Client: The target is a eukaryotic MIP18 family-like domain-containing protein: MEELVNPNPTVFRGNLGKRKRTVEQEKEELCEDVRDPIDGLEIYELIRTIRDPEHPNTLEELQVVDPKLISVDEERQTVRVQFTPTVPHCSLTTLIGLCIGLKLKRCLPRNMKVDICVTPGSHEQEEQVNKQLGDKERVAAALENTNLLNVVESCVNAFE

The starting minibinder is: DDEREEFIELREQAIEAQIAFNQIFLDELEEDDDDDDDDDREEFEALVKKNREHFERFKERYLS

Here is the predicted structure of the unmutated complex.
């Protein structure tokens, strides 16, 4: 039987509370003129508490997102996020990508380009999923659909 | 219990949203008829069909 949804995922301990920032990190945020570049841990903090579309768990708890798979290129003003669906045949994989994309679009400066794709080798239809998520115009048009947007927003806002 | 019922509703909504996203993407490919890459269109049509079949199995298992 092909499972397009993973009914019994492995759940890891997540931290639903805000991560503590050190005193130096808070000091840098208060100094707007000297704010350090956005780094991969800051991106991870923004997306780790997104609720998975098919489970009551966060992307961190399901290990869908991993700070090691997030990269930031300051010169190009580009953020790349690779995410790993809980099973390689997950039919809701692009929905996860939409949630990550919407959250980062809302939280990052407008000049930051965000690339979201599946971890290489993690999905049976990797090329098609990556094409869908990389087509920014069609993603933007799709998010004008109220039903789709409501589901994406419910995931993004679930644990904030 | 109530948590199980909320989970079923979330999955139903998520599956419907995924079908809508795939269908919107497919509809825009069909409107752009100057694309000669029929393999991409067939792959996206297969995704839509697979998602709709998934939804029908979900409805039979949990919503009937």
């Amino acid at each position: 039987m092909e499972e397009l949804v993973n009914p019994n995922p492995t759940v890891f301990r997540g931290n639903l509370g805000k991560r503590k920032r050190t005193v130096e990190q808070e000091k840098e945020e208060l100094c707007e003129d000297v704010r350090d570049p956005i780094d991969g841990l800051e991106i991870y903090e923004l997306i780790r508490t997104i609720r998975d579309p098919e489970h009551p768990n966060t992307l961190e708890e399901l290990q869908v997102v991993d700070p090691k798979l997030i990269s930031v290129d300051e010169e190009r003003q580009t953020v790349r996020v690779q995410f790993t669906p809980t099973v390689p045949h997950c039919s809701l994989t692009t929905l996860i990508g939409l949630c990550i994309g919407l959250k980062l679009k809302r939280c990052l400066p407008r000049n930051m380009k965000v690339d979201i794709c599946v971890t290489p080798g993690s999905h049976e239809q990797e090329e098609q999923v990556n094409k869908q998520l990389g087509d920014k115009e069609r993603v933007a048009a799709a998010l004008e659909n109220t039903n789709l947007l409501n589901v994406v927003e419910s995931c993004v806002n679930a644990f904030e | 219990d109530d948590e199980r019922e909320e989970f079923i509703e979330l999955r139903e909504q998520a599956i419907e949203a995924q079908i809508a996203f795939n269908q919107i993407f497919l509809d825009e490919l069909e409107e752009d008829d100057d694309d000669d890459d029929d393999d991409d269109r067939e792959e996206f049509e297969a995704l839509v069909k697979k998602n709709r079949e998934h939804f029908e199995r979900f409805k039979e298992r949990y919503l009937s």

All structures and outcomes here come from computation, not experiment.

What verdict would you give the binder substitutions leucine 29 to valine and phenylalanine 44 to tryptophan?

Consultant: Neutral; predicted binding is flat, so the starting design remains the incumbent. Position 29 still only grazes target Arg138. Trp44 keeps the old ring's packing on target Gln128 and Gln132 and adds Lys131, while binder Phe7 loses target Glu54 and His55.

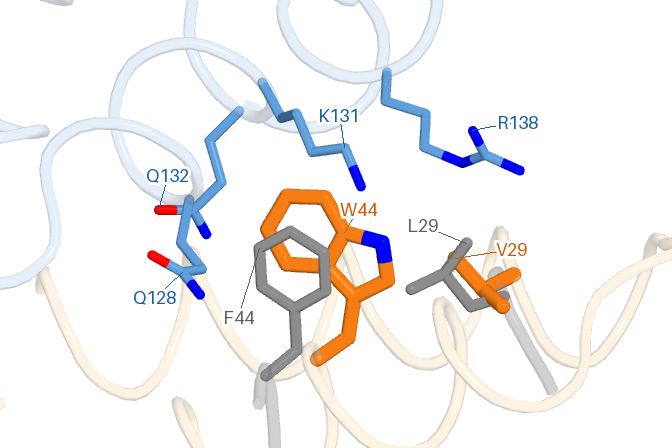
Phenylalanine 44 to tryptophan and leucine 29 to valine near target Gln128, Lys131, Gln132 and Arg138, with old side chains gray, new ones orange and target residues blue. Each close-up shows one of several predicted models, with close polar atoms joined by dashes; the text follows the consensus of the predictions, so the two can differ.

Client: Does leucine 29 to tyrosine make the association less stable?

Consultant: No, predicted stability is about the same. Like leucine, the larger ring only brushes target Arg138, so its bulk seems to go unused.

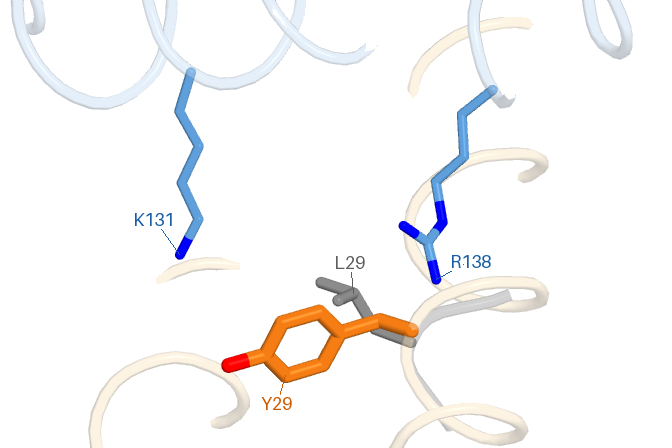
Leucine 29 to tyrosine, with target Lys131 and Arg138.

Client: Do phenylalanine 25 to leucine and lysine 50 to alanine leave binding better or worse?

Consultant: Worse, by prediction, with no reliable pose to inspect. Phe25, on the first helix, lies against target Gln132, Asp135 and Arg138, whereas Lys50 hardly reaches His89 and Glu124. Losing the ring is the likelier cause, though the two changes cannot be separated.

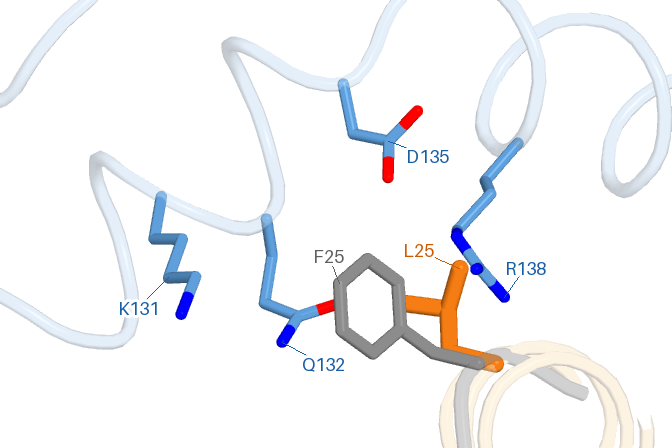
Phenylalanine 25 to leucine, with target Lys131, Gln132, Asp135 and Arg138.

Client: Suppose we introduce phenylalanine 7 to glutamate and leucine 10 to phenylalanine. What happens?

Consultant: Binding is predicted to improve, making this the incumbent. Leu10 only skims target Arg51, but Phe10 packs against Arg51, Pro53, Val151, Ser154 and Cys155. Glu7 gives up target Glu54 and His55, keeps Pro56 and forms a salt bridge with Arg51. The ring filling a partly nonpolar patch and the new charge pair could both help.

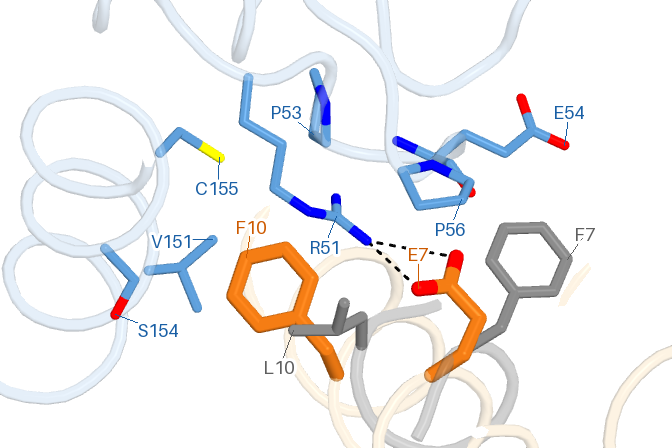
Leucine 10 to phenylalanine and phenylalanine 7 to glutamate, with target Arg51, Pro53, Pro56 and Cys155 among the residues drawn.

Client: Is it a worse binder after glutamine 18 to asparagine?

Consultant: No, it is expected to bind about the same. The shorter amide still packs on target Leu92 and Leu95 and hydrogen bonds to Thr94. Its backbone hydrogen bond moves from Leu95 to Ser91, apparently an even trade.

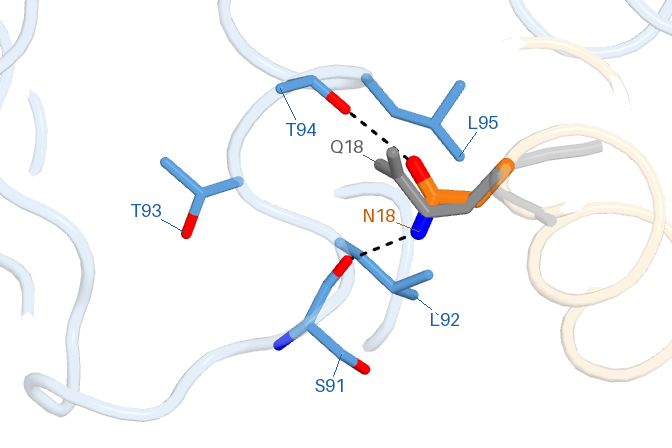
Glutamine 18 to asparagine, with target Ser91 through Leu95.

Client: What happens when the binder carries glutamine 13 to leucine?

Consultant: Modelled binding stays level. Either side chain only grazes target Val151, so leucine probably buries little extra surface.

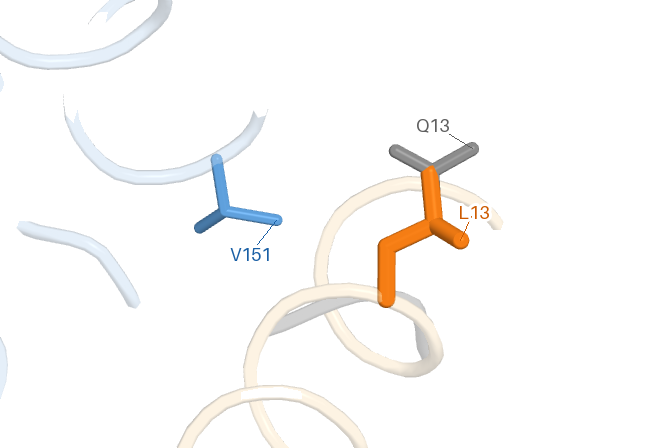
Glutamine 13 to leucine, with target Val151.

Client: What is your verdict on alanine 17 to serine with phenylalanine 25 to methionine?

Consultant: Unfavourable; predicted binding goes down. Ser17 retains alanine's packing on target Leu148 and Val151 and adds a hydrogen bond to the Asn147 backbone. Met25 keeps Gln132 and Arg138 but swaps Asp135 for Val139. A hydroxyl beside nonpolar residues, or a flexible chain replacing a flat ring, could be the cost.

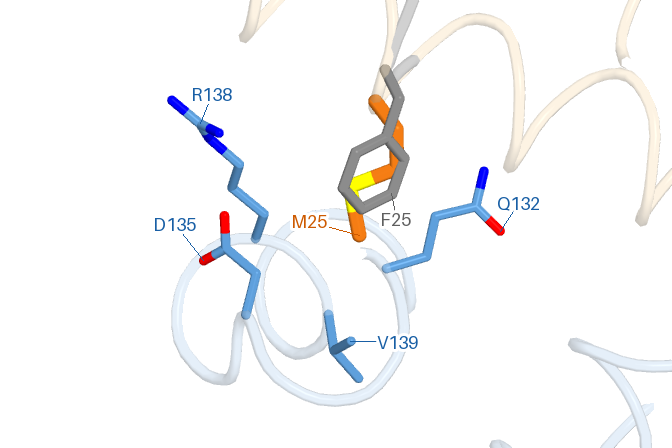
Phenylalanine 25 to methionine, with target Gln132, Asp135, Arg138 and Val139.

Client: Does changing both phenylalanine 21 and phenylalanine 25 to leucine destabilise the association?

Consultant: Yes, it is predicted to be less stable, and the pose becomes uncertain. In the incumbent, Phe21 nestles among target Thr94, Leu98, Gln132, Ala142 and Leu148, with Phe25 one helical turn along. Smaller leucines may leave this area underfilled.

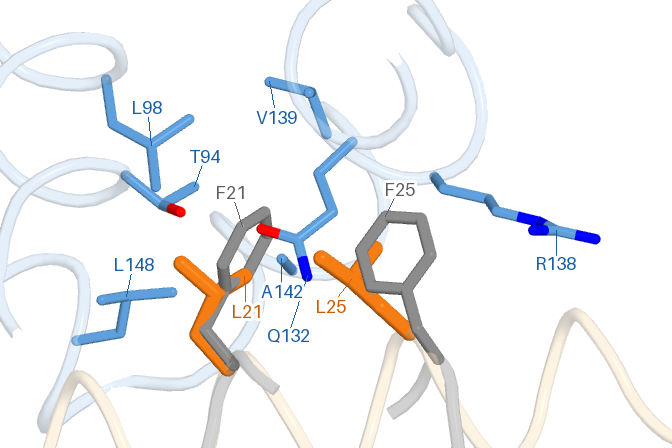
Phenylalanines 21 and 25 to leucine, with target residues including Leu98, Gln132, Arg138, Ala142 and Leu148.

Client: Is binding better or worse with aspartate 37 to tyrosine?

Consultant: Better, by prediction, and this becomes the incumbent. Neither residue at this loop position holds a steady target contact. Elsewhere, binder Ile24 gains packing on target Asn145, and binder Arg11 loses a salt bridge to Glu54. These contacts do not clearly explain the gain.

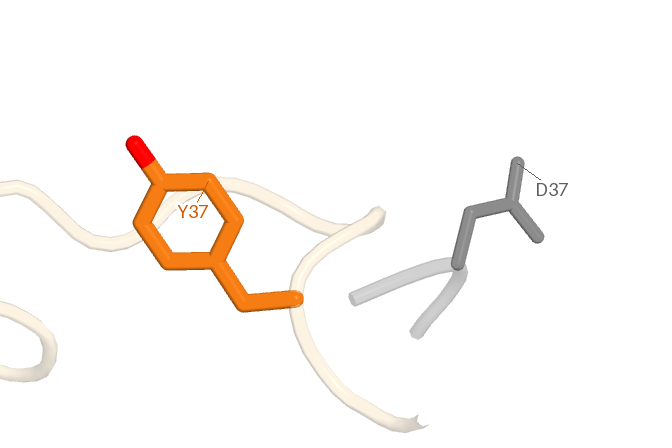
Aspartate 37 to tyrosine, with the old binder laid onto the new pose and no target residue close enough to draw.

Client: Suppose we introduce histidine 54 to lysine?

Consultant: Binding is expected to weaken. On the second helix, His54 packs on target Val5 and hydrogen bonds to Ser91. Lysine keeps that bond, trades Val5 for Leu4 and bonds to the His89 backbone. Its charge finds no acidic partner here, which may be the drawback.

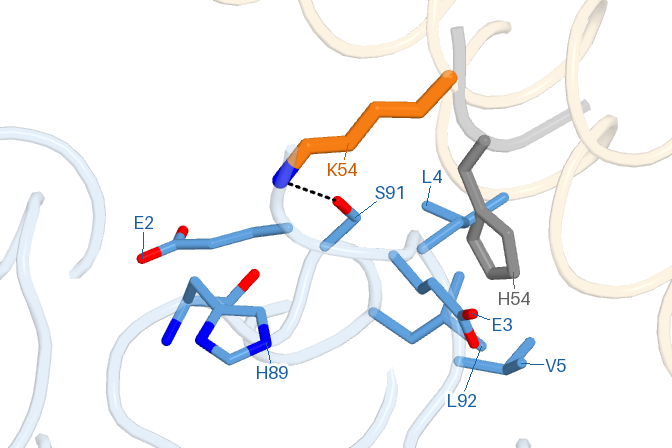
Histidine 54 to lysine, with target residues including Leu4, Val5, His89 and Ser91.

Client: Is it a worse binder than the incumbent with both glutamate 28 to serine and histidine 54 to lysine?

Consultant: No, it is predicted to bind better, and both substitutions carry forward. Ser28 replaces glutamate's packing and salt bridge on target Arg138 with a hydrogen bond. Binder Lys54 keeps Ser91 and now forms a salt bridge with target Glu54. Binder Ala17 also gains Leu95, and Leu29 settles on Arg138. Since the lysine alone fares worse, serine makes the difference in this pairing, perhaps by letting the binder sit differently.

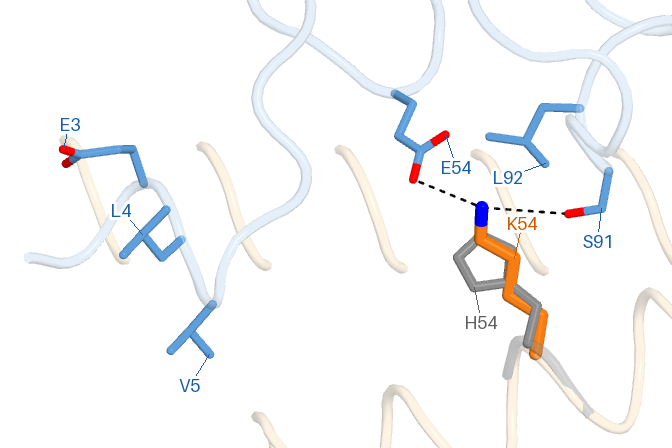
Histidine 54 to lysine, with target residues including Val5, Glu54 and Ser91.

Client: What happens with alanine 17 to glycine and glutamate 43 to tyrosine?

Consultant: Predicted binding stays level, so the incumbent stands. Gly17 loses target Leu95 and only brushes Leu148 and Val151. Tyr43 adds Gln125 to the existing Gln128 contact, while its binder neighbours Asp40, Phe44 and Leu47 lose some packing. New hydrogen bonds reach target Thr94 and Lys131, so gains and losses may cancel.

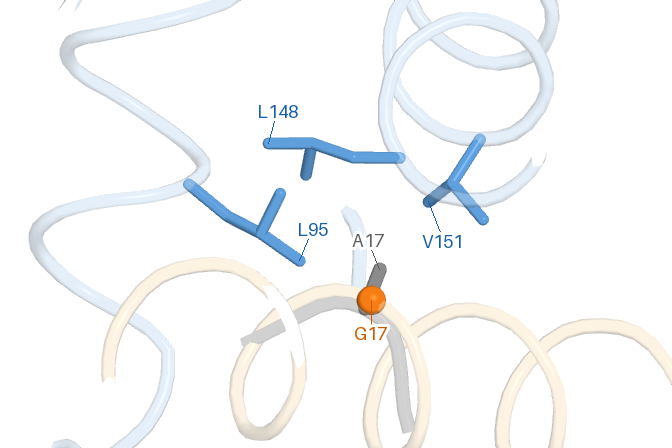
Alanine 17 to glycine, with target Leu95, Leu148 and Val151.

Client: What verdict for aspartate 32 to glutamate?

Consultant: Neutral; computed binding is flat. Both acids form a salt bridge from the loop to target Arg138, so the extra length seems unimportant.

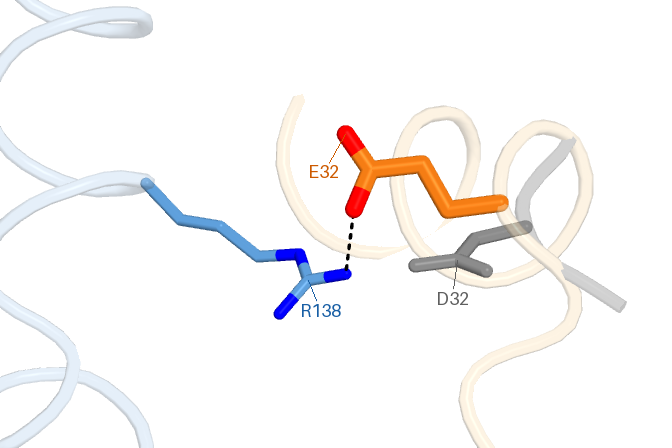
Aspartate 32 to glutamate, with target Arg138.

Client: Do glutamate 7 to alanine and alanine 17 to isoleucine make the association less stable?

Consultant: Yes, far less stable in the prediction. Ala7 still packs on target Pro56 but removes a negative charge near Arg51. Ile17 keeps Leu148 and Val151 while exchanging Leu95 for Asn147, and binder Phe21 loses Val139. The branched side chain may wedge the helix away, though either substitution could contribute.

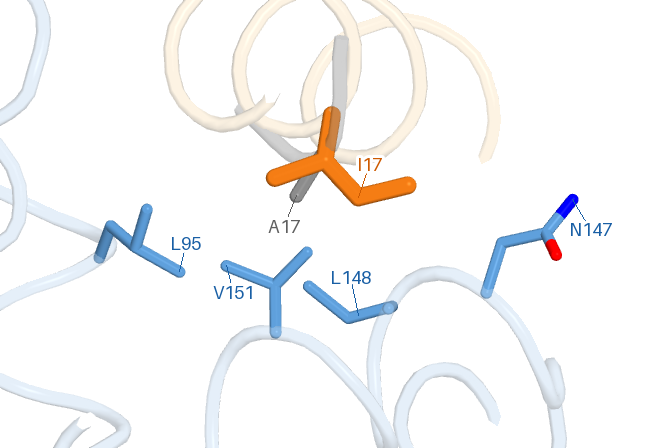
Alanine 17 to isoleucine, with target Leu95, Asn147, Leu148 and Val151.

Client: Better or worse with phenylalanine 10 to tryptophan and tyrosine 37 to leucine?

Consultant: Much worse, as modelled. Trp10 keeps target Arg51 but loses Pro53, Ser154 and Cys155, suggesting that the double ring fits poorly. In the current incumbent, Tyr37 hydrogen bonds to target Asp135; leucine cannot, and only grazes Arg138. Either loss could matter.

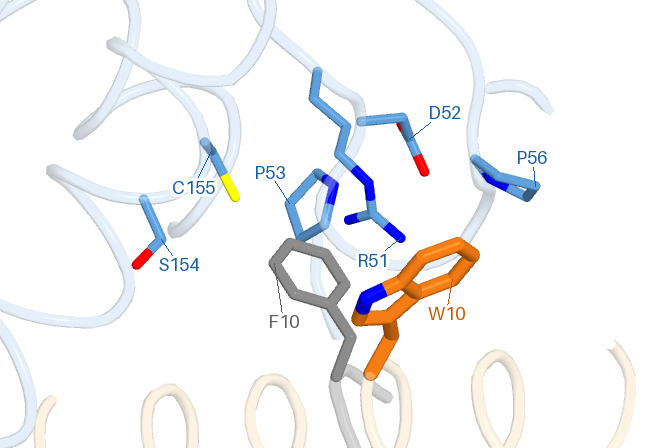
Phenylalanine 10 to tryptophan, with target residues including Arg51, Pro53, Ser154 and Cys155.

Client: Suppose we introduce alanine 17 to glutamate and tyrosine 62 to isoleucine?

Consultant: Binding is expected to weaken sharply. Glu17 trades target Leu95 for Asn147 and hydrogen bonds to the Leu148 backbone, but brings a charge against Leu148 and Val151. Binder Phe21 loses Leu148, and Ile24 loses Asn145. Position 62 has no steady target contact either way, so crowding at 17 seems likelier, although an effect on the binder's fold remains possible.

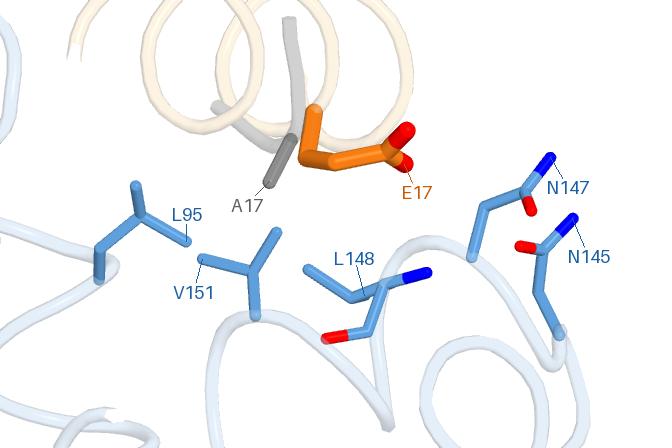
Alanine 17 to glutamate, with target Leu95, Asn145, Asn147, Leu148 and Val151.

Client: Which design is best overall?

Consultant: The incumbent, carrying Glu7, Phe10, Ser28, Tyr37 and Lys54. It is predicted to bind far better than the start, with a confidently modelled interface: DDEREEEIEFREQAIEAQIAFNQIFLDSLEEDDDDDYDDDREEFEALVKKNREKFERFKERYLS

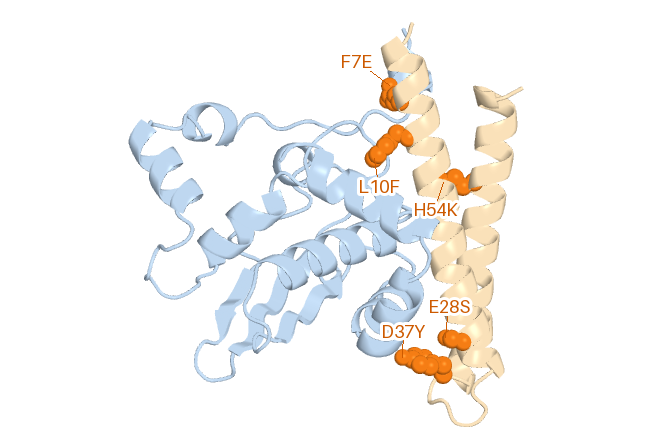
The final complex, with the target pale blue, the binder pale orange and side chains that differ from the start as orange spheres.

Client: What does this target want from a binder?

Consultant: The predictions favor a first helix with phenylalanines at 10, 21 and 25, meeting the target around Pro53, Leu98 and Arg138 respectively. They favor a small residue at 17 against target Leu95, Leu148 and Val151, and either amide at 18.

Around that core, they favor polar partners: Ser28 and an acid at 32 for target Arg138, Tyr37 for Asp135, and Lys54 for target Glu54, provided Ser28 accompanies it. Positions 13 and 29 appear tolerant.

They disfavor bulk or charge at 17, tryptophan at 10, and replacing the rings at 21 and 25, though each of those warnings rests on designs with two substitutions.